# Designing a minibinder for a Rhizobium GntR-type protein

The target is an HTH gntR-type domain-containing protein from an unclassified Rhizobium.

Target sequence: MDGMLSDTLPRYKNIKRMILARIRSGEWPPDHRIPSENQLMATYGVSKMTAERALCELAREGELVRFPRIGSFVARTRRCQISLEFTELADVIRTRGNVYSARIVHLAQVPVPLAFADELGLGLGSTVYHSIVVHNEDGVPVQLEDRFVLPAVAPGYLTQDFSAQTPHACLLREICTPDTTYSVQAVVPQPWERTLLALLPAEPCLSIEQRILMDSAVMSVARYVFSSSRHRMRGSADYRN

Starting binder: MHIFALDADERQFEIAKEIVKEYSDQEEAVKKLIETFKERGIPQSEDPQAFAVLLIKIARQALNQ

Co-folded model of the target and the binder:
């Protein structure tokens, strides 16, 4: 076991990190018995509360299963890797044999919205790039992309031809090894979103909020809105771990 | 309710659409929108100028569709 814990993290997070490293390396396979609270206290010199918190959090996260009076064990089903195919919509449409086009509703440098300033690591009075683009298939709106971008990430963003490429594609070329997170919700679209998408008042919509990250720092936040009757997002799972 | 970039209700959007029909100039339309919201007691956003600029642009795009 790696005996060195980071002094820059709370002690329970260091315990969690150690356990996760053993699980992810395969040293502790599924059904492997995790050290007890008492063993963690003895080995790492931590309080019962610290050891308990680490085990409880890992159980809540699905990494282990706790059985009262018996012990904690590595979960049989680990985190599955689910990837959304955020395939370039233009490419998907063209592969279908249909015509992609885009309508650039808005593209400008704007003051950072208060709601995103902290997340983007920006202070009061900072500016960001903002784009609103409606993506069309055979002249029919299928998706609205509303996106904020840190200027440092894509200094040429405002001069891009988003009728030829999507804002998302532009960012993927600019960011080395990006991480992406998604949050998906069923929504009633804003009146202006509904109008730009030419939706019926009761048409069901999905909203996807996306973050693009580099080294755990958020570089871009976006909202996608679309009717499931016109477009679908697809995902896959990888259970190899 | 989580609102992303623009929180404009039905009334605000309809007013913006009416204004862009009468005012082709962006700066004039923005001024008129802010004035109209004030006259009708519609609450101001945290940045009324930025809100109005974006809503007028969107309304104009919506009418050209």
């Amino acid at each position: 076991m790696d005996g060195m814990l980071s002094d820059t993290l709370p002690r329970y997070k260091n315990i969690k990190r150690m356990i996760l490293a053993r699980i992810r390396s395969g040293e502790w396979p599924p059904d492997h018995r995790i050290p007890s609270e008492n063993q963690l206290m003895a080995t790492y010199g931590v309080s019962k509360m610290t050891a308990e918190r680490a085990l409880c959090e890992l159980a809540r996260e699905g990494e282990l299963v706790r059985f009262p009076r018996i012990g904690s064990f590595v979960a049989r089903t680990r985190r599955c890797q689910i990837s959304l195919e955020f395939t370039e919509l233009a490419d998907v449409i063209r592969t279908r044999g249909n015509v992609y086009s885009a309508r650039i509703v808005h593209l400008a440098q704007v003051p950072v919205p208060l709601a995103f300033a902290d997340e983007l690591g920006l202070g009061l009075g900072s500016t960001v790039y903002h784009s609103i683009v409606v993506h069309n298939e055979d002249g029919v709106p299928v998706q609205l992309e509303d996106r904020f971008v840190l200027p440092a990430v894509a200094p040429g963003y405002l001069t891009q031809d988003f009728s030829a490429q999507t804002p998302h594609a532009c960012l993927l070329r600019e960011i080395c090894t990006p991480d992406t997170t998604y949050s998906v919700q069923a929504v009633v679209p804003q009146p202006w979103e509904r109008t730009l998408l030419a939706l019926l008042p009761a048409e069901p919509c999905l909203s996807i909020e996306q973050r693009i990250l580099m080294d755990s720092a958020v570089m871009s936040v976006a909202r996608y809105v679309f009717s499931s009757s016109r477009h679908r997002m697809r995902g896959s799972a990888d259970y190899r771990n | 309710m989580h609102i992303f970039a623009l929180d404009a209700d039905e009334r605000q959007f309809e007013i913006a659409k009416e204004i862009v029909k009468e005012y082709s100039d962006q700066e004039e339309a923005v001024k008129k929108l802010i004035e109209t919201f004030k006259e009708r007691g519609i609450p101001q956003s945290e940045d009324p100028q930025a809100f109005a600029v974006l809503l007028i642009k969107i309304a104009r795009q919506a009418l050209n569709q």

All structures and changes in binding described here are computed predictions, not measurements.

1. The first round swaps I3W and D9E in the binder, and predicted binding is essentially unchanged. Both positions lie in the N-terminal loop. Before and after, residue 3 only grazes target Q190 and residue 9 only grazes target P191, so the larger side chains add no real contact. Neither swap is kept.

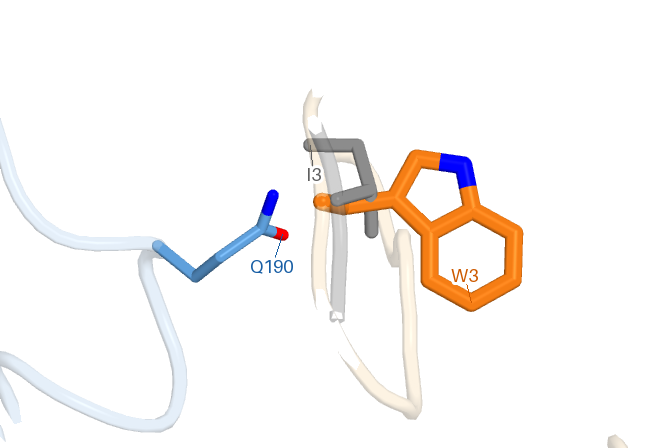
Binder swap I3W beside target Q190, with the old side chain gray, the new one orange and target residues blue. Each close-up shows one of several predicted models, with close polar atoms joined by dashes; some don't hold up in repeat predictions, and the text doesn't count them.

2. Together, A5G and F13W are computed to be favorable. In helix 1, the binder's tryptophan lies against target P191, W192 and T195 as phenylalanine did, and adds a hydrogen bond to T195, which phenylalanine's ring cannot form. In the loop, glycine gives up alanine's contact with target F148. The new bond may explain the gain, though the swaps are not tested separately. Both enter the working design.

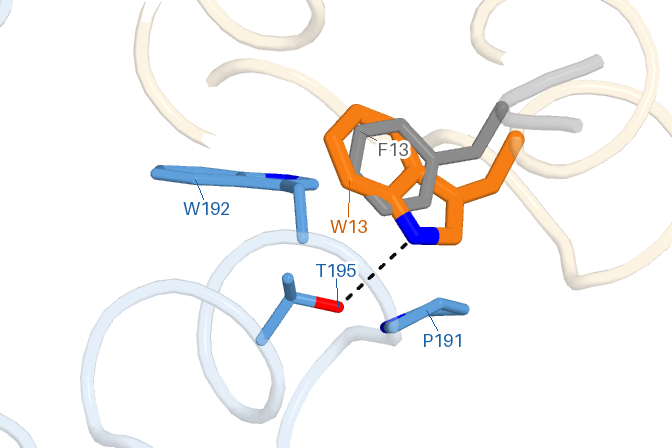
Binder swap F13W with target P191, W192 and T195.

3. H2R with E46R is computed to be neutral. At this stage the binder's H2 only brushes target E209, and arginine finds no lasting partner despite that nearby acid. Binder loop residue 46 rests against target L114 with either charge. The working design stays as it is.

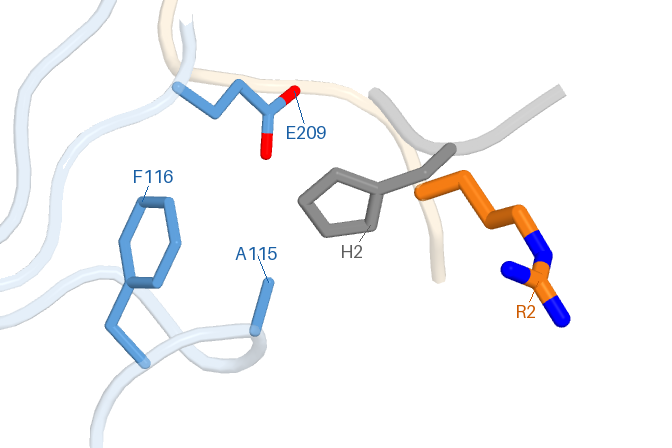
Binder swap H2R with target A115, F116 and E209.

4. The pair L6P and A50T is computed to be favorable. Proline preserves the binder loop's backbone hydrogen bond and packing with target W192, while residue 50, in helix 3, stays off the target. The new contacts come from binder M1, which settles against target S183, V184 and Q185. Proline restricts the backbone and may help position the N-terminus, although A50T could also contribute. Both swaps carry forward.

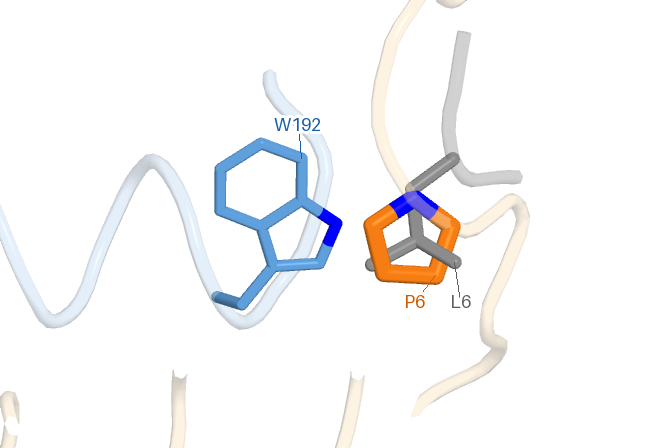
Binder swap L6P beside target W192.

5. Swapping in I3A and L54E is computed to be strongly unfavorable. Binder I3, which now rests against target Q190, loses that contact when shortened. In helix 3, leucine's packing with target H106 gives way to a glutamate that only skims H106 and H130. Binder M1 also leaves target S183, V184 and E209. Both swaps remove hydrophobic surface, a plausible cost, and both are dropped.

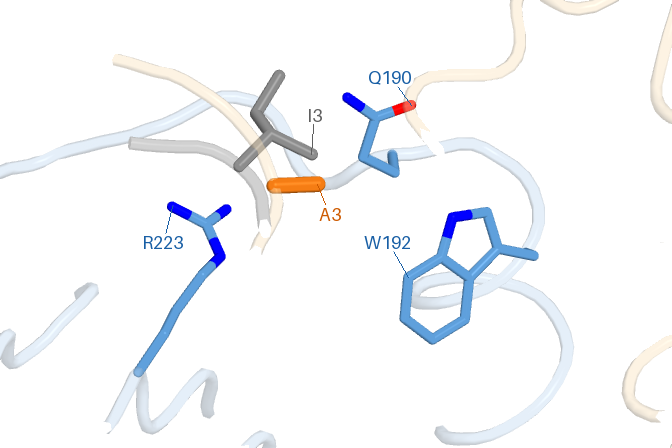
Binder swap I3A with target Q190, W192 and R223.

6. For F4Y with G5Q, the computed change is also very unfavorable. Binder F4 nestles among target F116, D146, F148, E209, V221, A222 and R223, whereas tyrosine only brushes H130 and F148. Binder G5's backbone hydrogen bond to target D146 disappears, along with M1's contacts at target S183 to Q185. The site may lack room for the hydroxyl, the glutamine side chain or both. The pair is discarded.

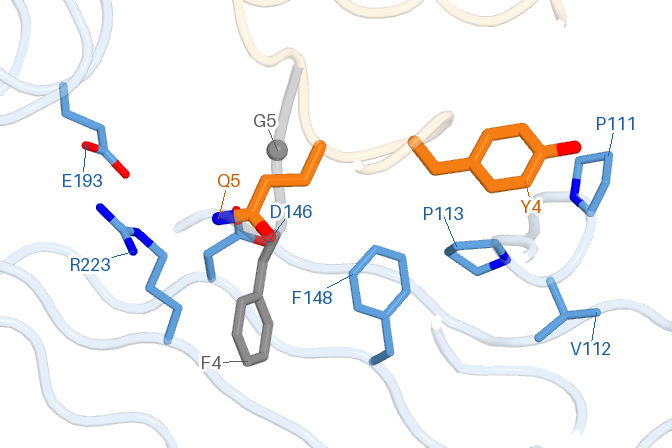
Binder swaps F4Y and G5Q, with the old binder laid onto the new pose, near target residues including D146, F148 and R223.

7. W13L and A62E are computed to be highly unfavorable. The complex can no longer be modelled reliably, so the new contacts are unknown. Leucine lacks the broad ring and hydrogen-bond donor that binder W13 presents to target P191, W192 and T195. Glutamate adds bulk and charge in helix 3, where alanine sits just within reach of target R103, T195 and L196. Either could be responsible, and neither is kept.

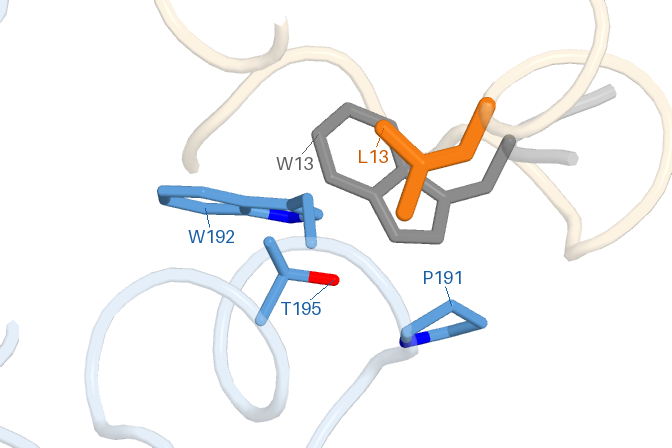
Binder swap W13L with target P191, W192 and T195.

8. Combining F4Q with L54E gives a large, unfavorable computed change. The binder's polar Q4 leaves the phenylalanine pocket and hydrogen bonds to target Q190. The loop rearranges, with binder I3 moving to target F148 and E209, and M1 trading target S183 to Q185 for A115. Binder E54 again makes only glancing contacts. The new interactions apparently cannot replace the lost packing, and the working design stands.

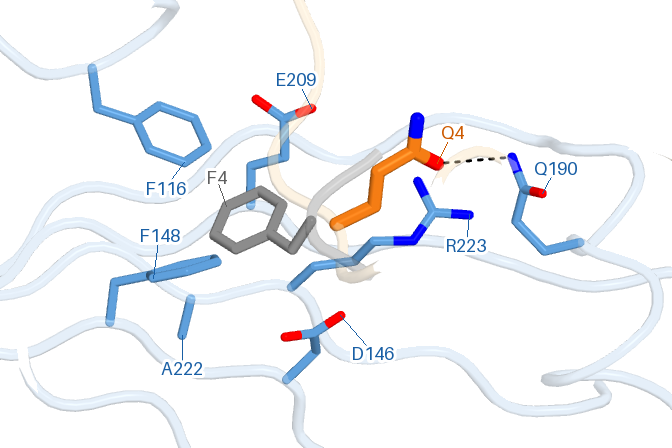
Binder swap F4Q with target residues including F116, F148, Q190 and R223.

9. H2F plus D9P is computed to be markedly unfavorable. Binder H2 is now well engaged, lying against target F116 and E209, with backbone hydrogen bonds to E209 and R223 and a side-chain bond to E209. Phenylalanine, which has no polar ring atoms, retains only the E209 packing and the R223 bond. Binder P9 remains peripheral, while M1 loses target S183 to Q185. Both swaps are set aside.

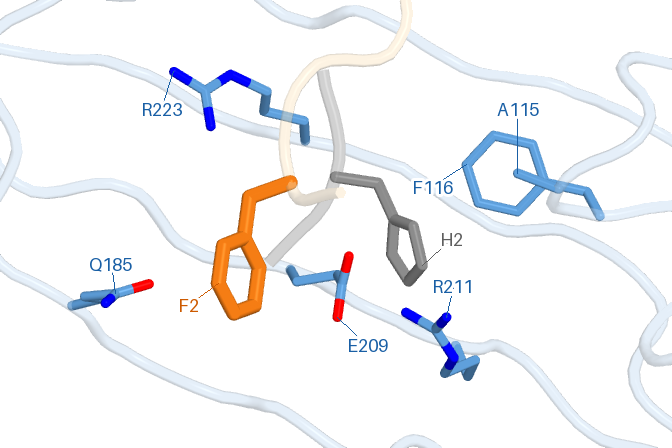
Binder swap H2F with target residues including F116, E209 and R223.

10. With I42L and K57N, computed binding hardly moves. Binder loop residue 42 is away from the target in both forms. In helix 3, the shorter asparagine gives up lysine's hydrogen bond and packing with target H106, suggesting that lysine contributes little overall. The working design is unchanged.

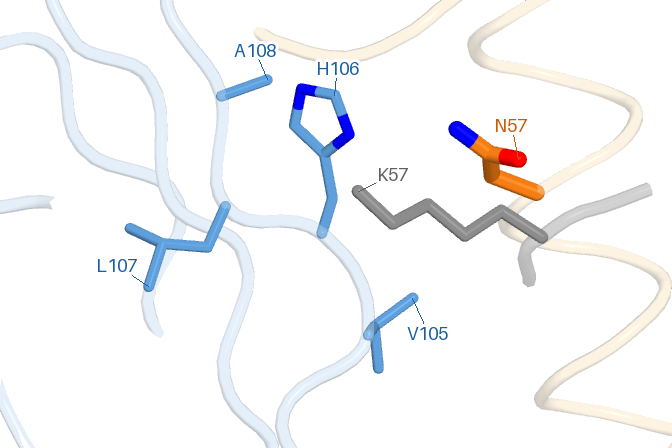
Binder swap K57N with target V105, H106, L107 and A108.

11. M1Y together with H2N is computed to be unfavorable. Tyrosine makes none of flexible methionine's contacts with target S183, V184, Q185 and E209. Asparagine keeps histidine's packing and side-chain hydrogen bond, but the backbone bonds to target E209 and R223 go, and binder I3 leaves target Q190. A polar side chain alone seems insufficient to hold this stretch in place. Neither swap carries forward.

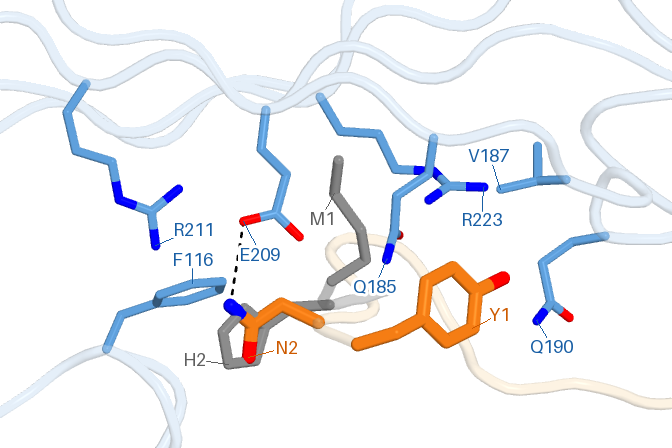
Binder swaps M1Y and H2N with target residues including F116, Q185, E209 and R223.

12. The computed effect of H2Q with K57I is unfavorable. Glutamine loses all of histidine's hydrogen bonds and lies against target A115 instead, while binder M1 leaves target S183 to Q185. Isoleucine only grazes target V105 and H106, although binder L54 gains contact with target H130. Since losing lysine's contacts is tolerated in round 10, the disturbed N-terminus is the likelier cause. The pair is dropped.

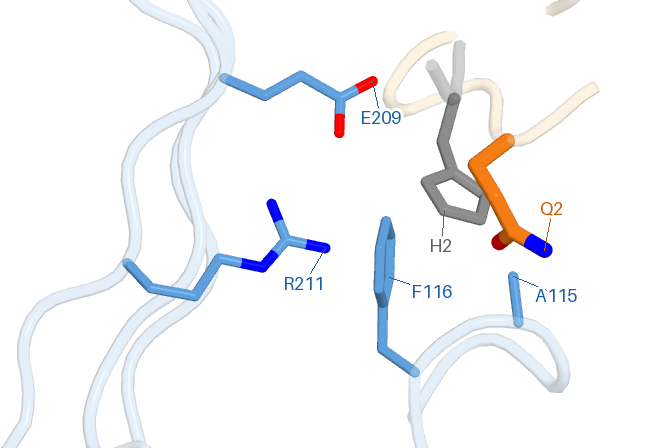
Binder swap H2Q with target A115, F116, E209 and R211.

13. I3L and F4W are computed to be sharply unfavorable. Tryptophan keeps all of phenylalanine's partners and even adds a hydrogen bond to target E209, so its own contacts do not explain the result. However, binder residue 3 shifts from target Q190 to A115 and F116, and M1 loses target S183 to Q185. The larger ring or the altered branching may displace the loop. Neither is adopted.

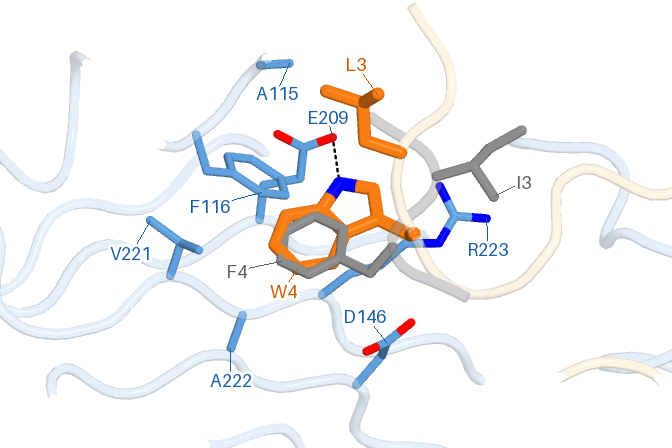
Binder swaps I3L and F4W with target residues including A115, F116, E209 and R223.

14. Pairing P6I with K57R is computed to be unfavorable by a wide margin. Isoleucine still touches target W192, and arginine target H106, but each position loses its hydrogen bond. Binder I58 gains contact with target L196, while M1 loses target S183 to Q185. Because those M1 contacts arrive with proline in round 4, this fits a role for P6 in shaping the loop. The working design stays.

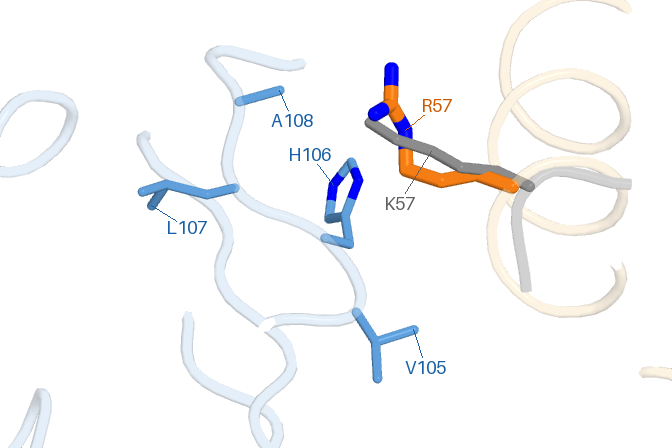
Binder swap K57R with target V105, H106, L107 and A108.

15. K57E and Q61S, both in helix 3, are computed to be favorable. Glutamate keeps the packing and hydrogen bond with target H106. Serine preserves the backbone bond to target R103 and the contact with V105, and adds a side-chain bond to R103. That bond may help, as may a negative charge near a histidine and an arginine, but the two effects cannot be separated. Both swaps join the working design.

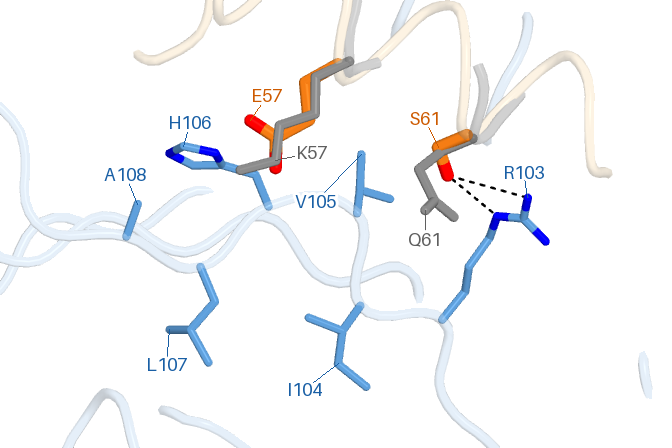
Binder swaps K57E and Q61S along target residues R103 to A108.

16. G5Y with Q65Y is computed to be strongly unfavorable. Binder Y5 lies against target D146, F148 and R223 and hydrogen bonds to R223's backbone. However, glycine's backbone bond to D146 is lost, as are binder H2's backbone bonds and I3's contact with target Q190. At the C-terminus, tyrosine loses glutamine's bond to the backbone of target T195. The new ring seems to gain contacts at its neighbours' expense, and both swaps are discarded.

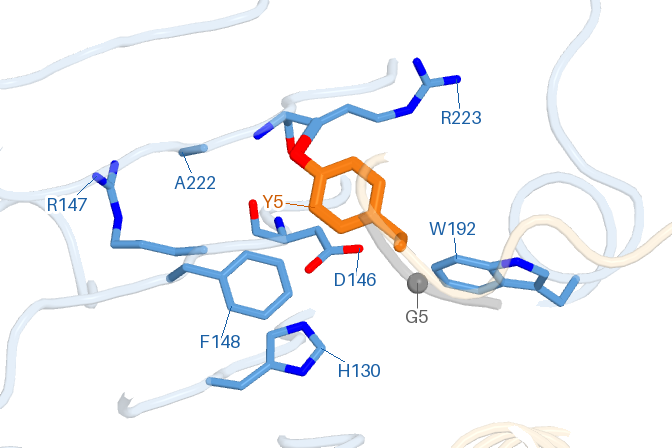
Binder swap G5Y with target residues including D146, F148 and R223.

The best design overall comes from round 15 and carries A5G, L6P, F13W, A50T, K57E and Q61S. Its interface is modelled with confidence, and it is predicted to bind far better than the starting binder.

Final binder: MHIFGPDADERQWEIAKEIVKEYSDQEEAVKKLIETFKERGIPQSEDPQTFAVLLIEIARSALNQ

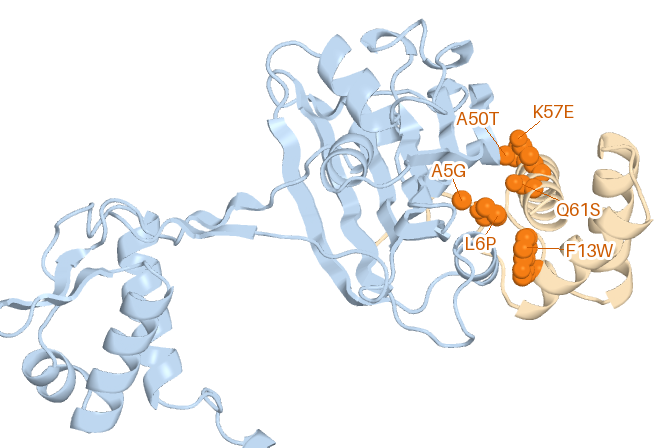
The whole final complex, with the target pale blue, the binder pale orange and side chains that differ from the start as orange spheres.

The predictions favor a precisely fitted N-terminal loop, though paired swaps leave each residue's share uncertain. In the binder, that means methionine at 1 against target Q185, histidine at 2 bonding to target E209 and R223, and isoleucine at 3 against target Q190. Phenylalanine at 4 fills the pocket around target F116, F148 and V221. Glycine at 5 and proline at 6 make backbone bonds to target D146 and W192.

From helix 1, the predictions favor tryptophan at 13 on target P191, W192 and T195, with E10 forming a salt bridge to target R194. Helix 3 offers hydrophobic L54 to target H106 and I58 to target V105, I132 and W192, alongside acidic E57 and small, polar S61 bonding to target H106 and R103.

The changes to avoid, on these predictions, are a larger or polar residue at binder position 4, bulk at 5, loss of the ring at 6 or 13, and probably an acid at 54. Above all, the models disfavor new local contacts that come at the cost of the loop's backbone hydrogen bonds and overall fit.